The target is the DMP19 C-terminal domain-containing protein, a DNA mimic protein from Planctomycetota.

Target sequence: MLLHRDSGLPPTANSDFDPMPFADYKPPFHDEWRREHDVYPFDCWTDDGYDPSLSDVPRDIQLLSGMDYGKSDIDNGGFHQFFHNGTGVFAPEMVEWCERSGLDDVAEVIRNAMSTLTDGEYPRSREGRHRALARFPMQGHREQWDPFYQLDEKFYASLSNNASRYDDTANKWLRETCGITQLDDPPNAEP

Starting minibinder: MMNKYDLADELLDYGVKGKLTKDDDGNLILGTEEPIDKDTMIELIRKALEELLEDEDEIEEIIDNLESNMDLDDGFIHLTINFR

Structure prediction before any mutation:
């Protein structure tokens, strides 16, 4: 999903715009639903890892919410940023969501990124991920220092560059796994 | 699709002399190593974004955000690279 963008259409420069960042943007159902219901993963992300019991939100909804935030972080700054940020706590659950959603190629990319970060057990703590990342000092051009460069490209090719694939999968997850019924089917929004 | 590191690389390709670091909060910072004025930097950013993106509205939104995140110190720029 592209984050909200202001669609600053030139003919409307002097008028009130839709409060969305881009005037013609229509968020997919899964994004609208999660925003309307304040479903955010952060309460369950602790210094020591992920604890789903810290929220009343059902775990399968937490998986989608965390997947969405993790994907947004990878889209923004790659796996390097994702592992550096708090969102990196959720990498194992993103693999779970992808596997349970039939996105096995995406799950494999995430697993390969996790294995590139460390040979051992995946560091759930942010401090642990920072220590693992210290092996890759940012010197020179990104291709020289970023061990995730090609994995980012694979993630984008398999998922982020195909917004309908992600949105269809997320909408199906809400409907079929979480039991969330759309009031109206979006017209071909999830090809 | 483009991420913030792609923008950093493109700016270096356009001849910006600088180094990448992260601040205490983990934000990606491009610090110039030679003086550059703000308007010139904005034009380089626009050119780099035009190589990476097709949507002019998205480009302008990113430029607006990046401009508000430029710190000027004695002709040197510290650019926080964020896309929203």

All structures here are computed, and each mutation's effect is inferred from the predicted interface rather than measured.

The first design combines K22Y and L72E, and computed binding goes up sharply. On the binder's first strand, Y22 keeps the lysine's hydrogen bond to target H80 and its contacts with H84 and M138. It also lies against target H80 and Q81 and bonds to the Q81 backbone. Position 72 makes no lasting target contact with either residue, so the broad ring is the likelier cause. This becomes the running best.

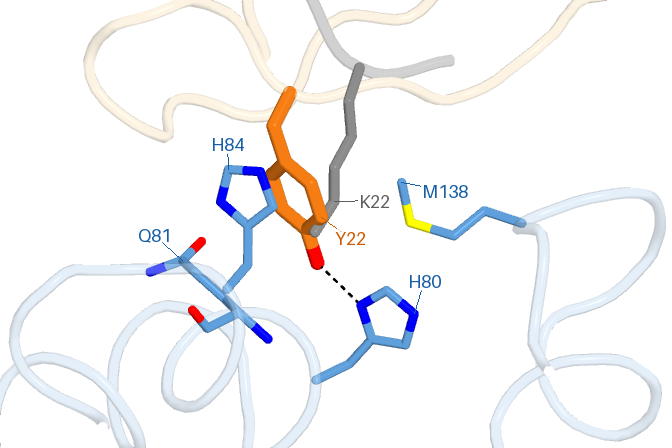
K22Y beside target H80, Q81, H84 and M138, with the old side chain gray, the new one orange and target residues blue. Each close-up shows one of several predicted models, with close polar atoms joined by dashes; the text goes by what most predictions agree on, which may be fewer bonds.

With Y5W, D13Y and Y22L, predicted binding is reduced. In the binder's first helix, W5 adds contacts with target H80 and M138, but Y13 gives up the aspartate's hydrogen bond to target H141. On the strand, L22 retains only target H84, and the binder shifts. The losses may outweigh anything the tryptophan offers.

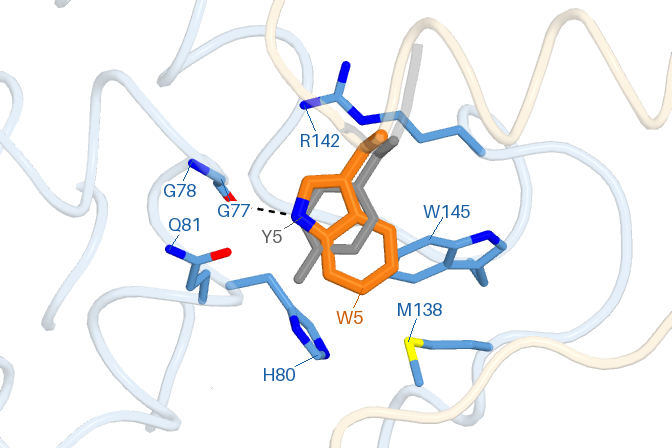
Y5W among target G77, H80, M138, R142 and W145, with the old binder laid onto the new pose.

L20I with D24Q gives a much poorer predicted binder. Isoleucine still meets target M138 from the first strand, while loop position 24 loses only a faint contact with target R126. The binder moves, and its L28 leaves M138. Branching near the backbone may fit badly at position 20, but these small contact changes hardly explain so large a drop.

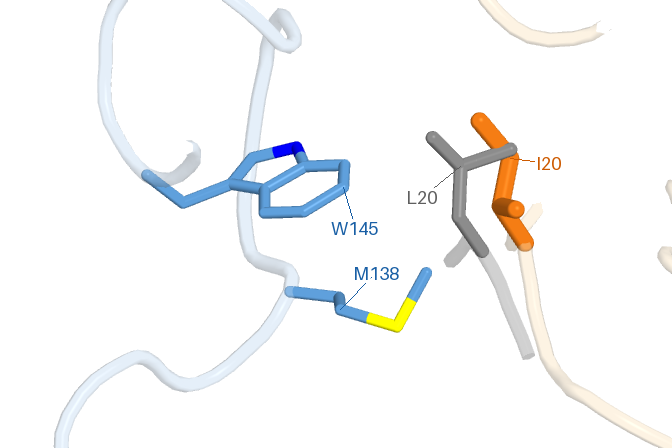
L20I near target M138 and W145.

The design carrying K4N and Y22F comes out ahead in the prediction. In the first helix, N4 keeps the hydrogen bonds to target N76 but lets go of G77 and Q81. F22 covers the same target residues as the tyrosine without its hydrogen bonds, and binder Y5 now bonds to target H80 instead. The hydroxyl at position 22 therefore seems dispensable. Both mutations enter the running best.

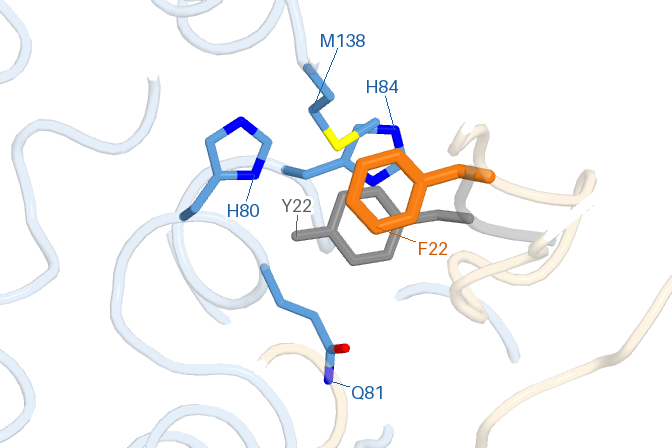
Y22F against target H80, Q81, H84 and M138.

Computed binding goes down with M1F and D9L. At the binder's N-terminus, F1 adds contact with target S160 but loses the backbone hydrogen bond to N161. In the first helix, L9 reaches target W145, yet cannot replace the aspartate's bond to the backbone of target R142. Extra hydrophobic contact apparently does not repay these polar losses.

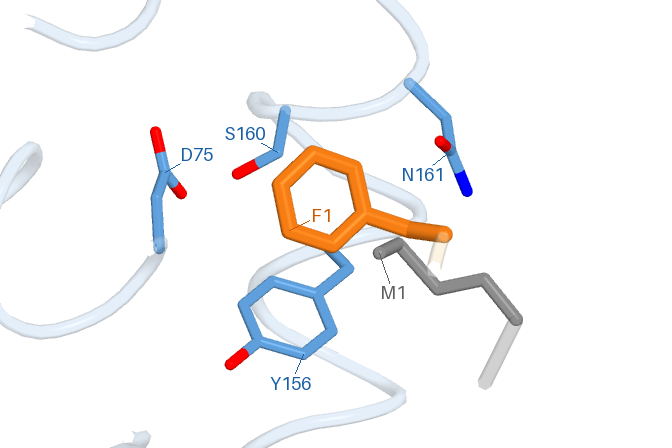
M1F beside target D75, Y156, S160 and N161.

D9S together with L20I is predicted to be very damaging. The short serine only grazes target R142, where the aspartate made both close contact and a hydrogen bond. I20 still touches target M138. Losing the aspartate is a plausible cause, but L20I has already accompanied one large drop, so the two effects cannot be separated.

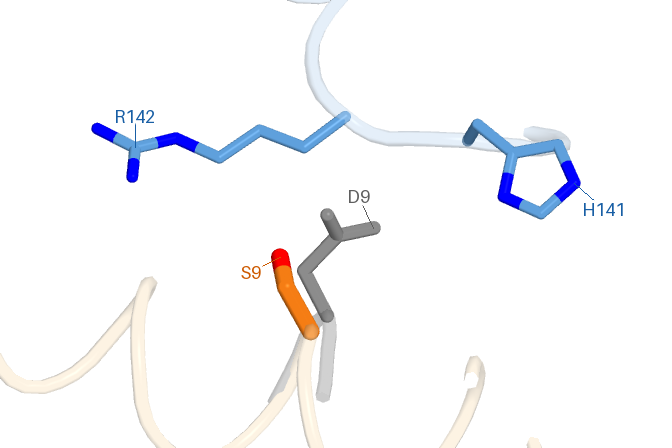
D9S near target H141 and R142.

For D13Q, N65S and F83L, predicted binding is improved. In the first helix, the longer, neutral Q13 rests against target H141 instead of hydrogen bonding to it. Position 65 in the third helix stays off the target, and loop position 83 only brushes target N76 before and after. As the binder resettles, its N4 gains a hydrogen bond to target Q81 and its R84 one to target S72. No single mutation can take the credit, and all three join the running best.

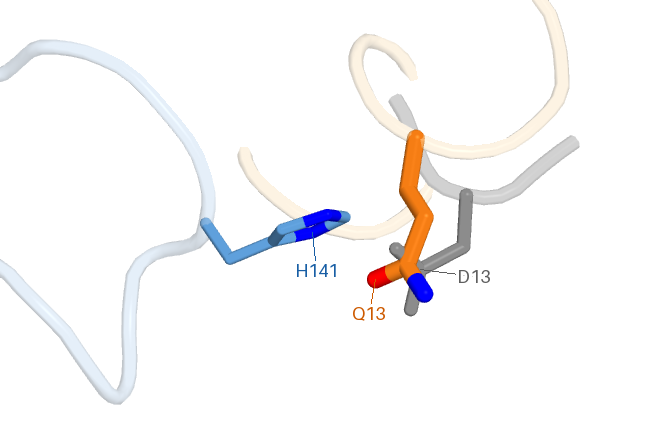
D13Q beside target H141.

M1K and D24E leave predicted binding essentially unchanged. K1 lies against target D75 and Y156 as methionine did, probably because both have long, flexible side chains. Loop position 24 remains away from the target. The running best stays as it is.

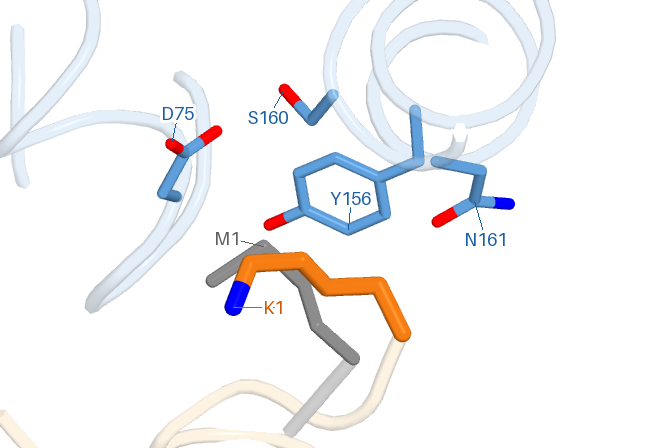
M1K near target D75, Y156, S160 and N161.

Combining F22Y with D25V makes a poorer predicted binder. Y22 regains its hydrogen bonds to target H80 and the Q81 backbone, while binder Y5 loses its own bond to that backbone. In the loop, V25 gives up the aspartate's contact with target L2. Since tyrosine served well earlier, the cost may come from the valine or from two tyrosines competing for one partner.

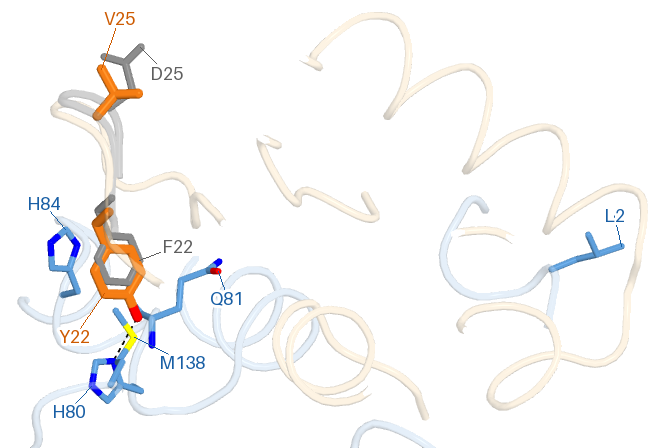
F22Y and D25V with target L2, H80, Q81, H84 and M138.

M1F, Y5N and G26T together fall far behind in the prediction, and the binder has no reliable placement, so new contacts cannot be read. In the running best, Y5 sits among target G77, H80, Q81, R142 and W145, a space asparagine is probably too small to fill. Binder G26, on the second strand, bonds through its backbone to target N85, which a branched threonine could disturb. M1F may also contribute.

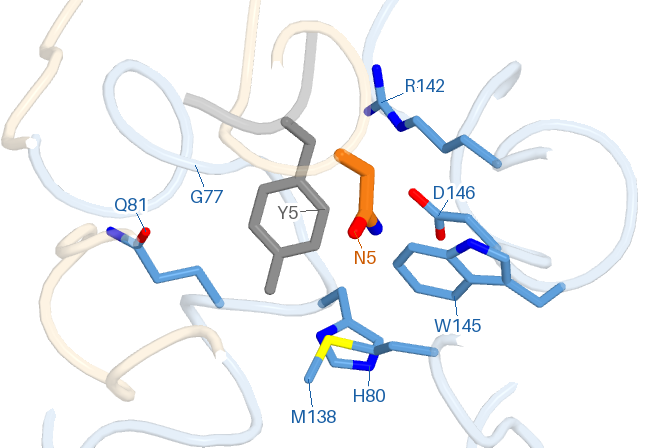
Y5N laid onto the earlier design's pose, among target G77, H80, Q81, R142 and W145.

Next, N4K and Q13D restore two starting residues, and computed binding goes down steeply. K4 still bonds to target N76 and Q81, and D13 recovers its bond to target H141. However, binder Y5 loses its hold on Q81, and binder N82 its bond to N76. The longer lysine may displace its neighbours from these partners. The result supports N4 and Q13 as a pair without showing which matters more.

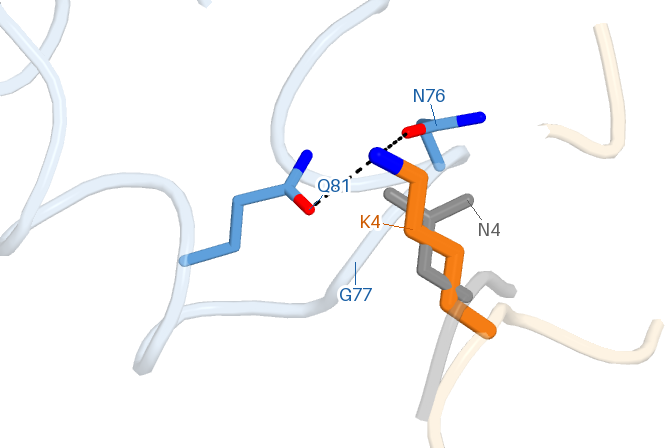
N4K beside target N76, G77 and Q81.

D25S with E61V is predicted to be tolerated, with no clear gain, and is not carried forward. S25 leaves target L2 and only skims target D6 and R126, while position 61 in the third helix stays out of the interface. The L2 contact thus looks expendable, and its loss alone probably does not explain the earlier drop with V25.

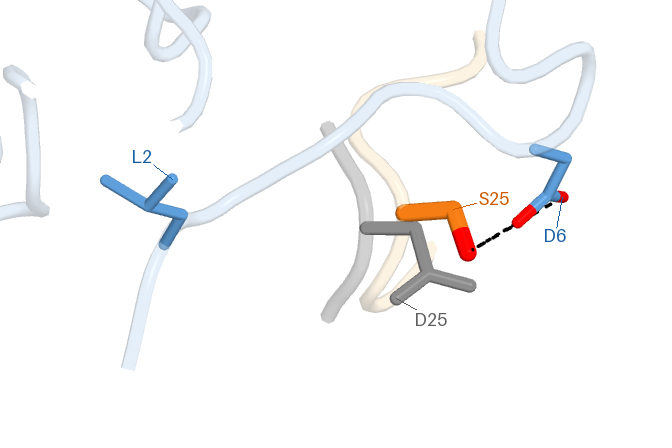
D25S near target L2 and D6.

With D6F, F22I and L83I, predicted binding is greatly reduced. In the first helix, F6 trades a salt bridge with target R142 for contact with target Y149. I22 keeps target H84 and M138 but no longer reaches H80, and position 83 remains marginal. Losing either the charge pair or the flat ring could account for the drop.

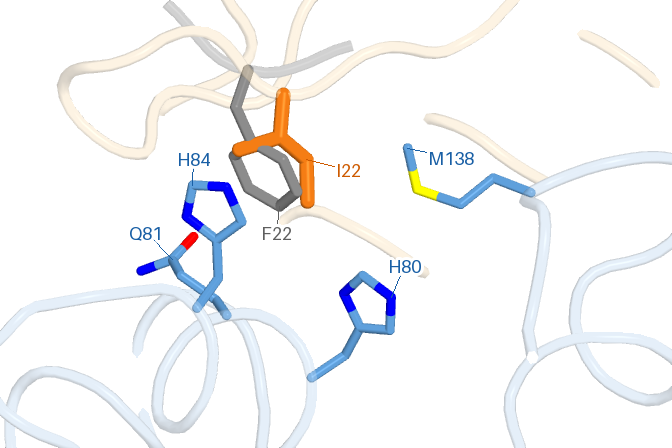
F22I near target H80, Q81, H84 and M138.

Predicted binding holds about level with F22H and E61D, so the running best is retained. H22 touches target H84 and M138, and position 61 again has no steady partner. Histidine loses target H80 just as isoleucine did, so that contact does not seem essential. A flat ring may be what this site prefers.

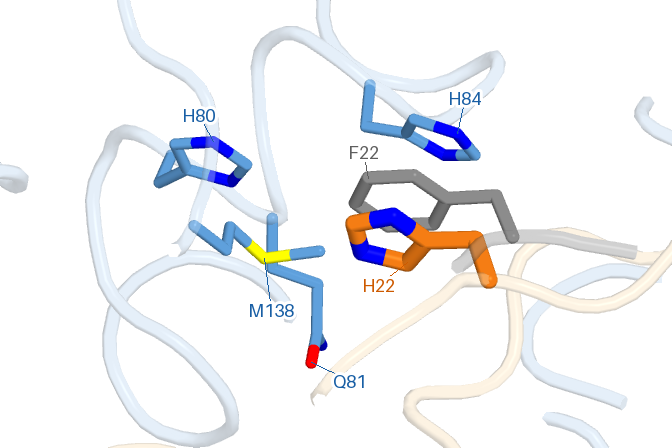
F22H near target H80, Q81, H84 and M138.

The design with L20Y, F22Y and D25V comes out far behind in the prediction. Y22 and V25 make the same contacts as when they were tried as a pair, so the deeper loss points to L20Y. The tyrosine reaches beyond target M138 to W145, while binder Y5 loses target H80 and its bond to the Q81 backbone. A bulky ring at position 20 may crowd Y5 out of place.

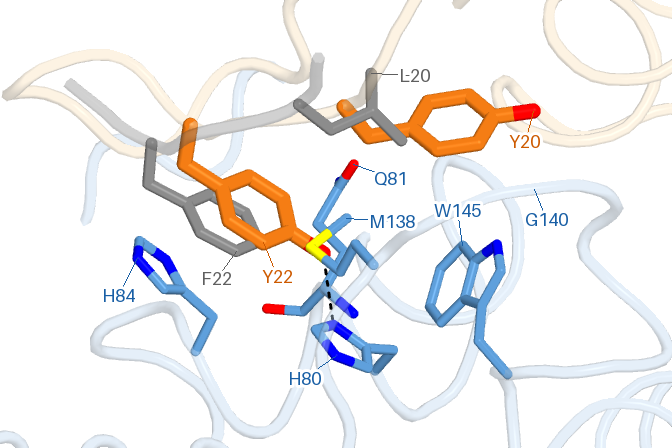
F22Y and L20Y with target H80, Q81, H84, M138 and W145.

Computed binding drops heavily with N3T and T21L. In the N-terminal loop, T3 touches target N76 and Y156 but lacks the asparagine's hydrogen bond to Y156 and its contact with G77. Binder N4 and Y5 also lose bonds to the target backbone. Strand position 21 only grazes target M138 either way, making position 3 the likelier source.

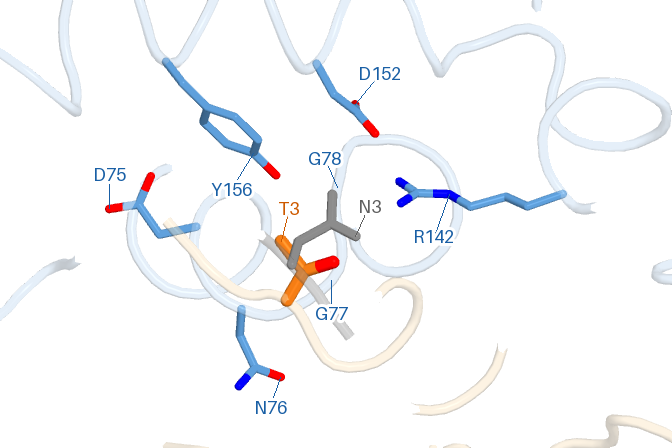
N3T among target N76, G77, R142 and Y156.

N3H with E61R is also a far poorer predicted binder. H3 lies against target N76, G77, G78 and Y156 and bonds to R142, but the hydrogen bond to Y156 is gone and the binder shifts. Position 61 is still off the target and has accepted other changes. Both replacements for N3 thus suggest that its amide's bond to Y156 matters more than added contact.

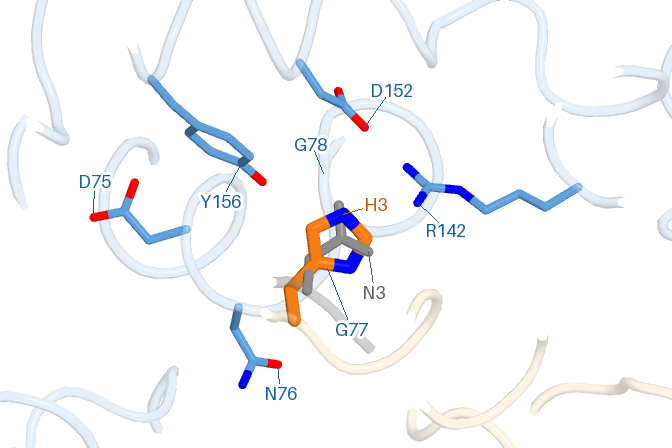
N3H among target N76, G77, G78, R142 and Y156.

The best design overall is the one completed by D13Q, N65S and F83L, which also carries K4N, K22F and L72E. It is a far better predicted binder than the start, and its interface is modelled with confidence.

Final sequence: MMNNYDLADELLQYGVKGKLTFDDDGNLILGTEEPIDKDTMIELIRKALEELLEDEDEIEEIIDSLESNMDEDDGFIHLTINLR

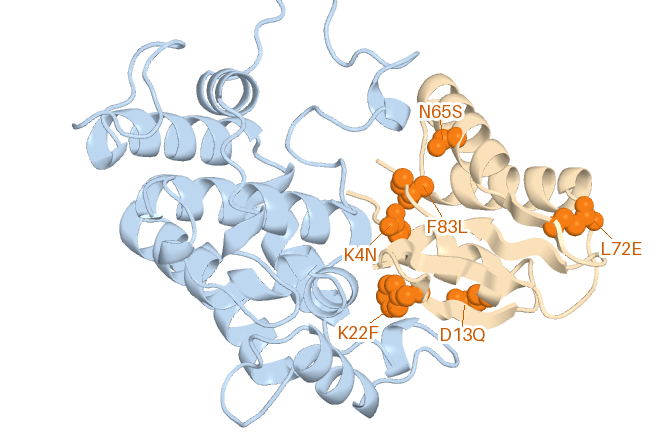
The final complex, with the target pale blue, the binder pale orange and side chains that differ from the start as orange spheres.

Against this target, the predictions favor an interface carried by the binder's N-terminus, first helix and first strand. They favor small amides at binder positions 3 and 4, one bonding to target Y156 and the other to N76 and Q81, followed by a tyrosine at 5 seated among target G77, H80, Q81, R142 and W145. Aspartates at 6 and 9 suit target R142, and glutamine at 13 suits H141. On the strand, they favor leucine at 20 against target M138 and a ring at 22 against H84 and M138, with phenylalanine or histidine serving about equally. Glycine at 26 keeps its backbone bond to target N85.

Lysine at 1 and modest changes at 24, 25 and 61 appear tolerated. The predictions disfavor designs that replace N3, shrink Y5, remove the aspartates facing R142, or place phenylalanine at 1, isoleucine or tyrosine at 20, or leucine or isoleucine at 22. Most of these preferences are inferred from combined mutations, but they repeatedly favor preserving the polar network over simply adding contact.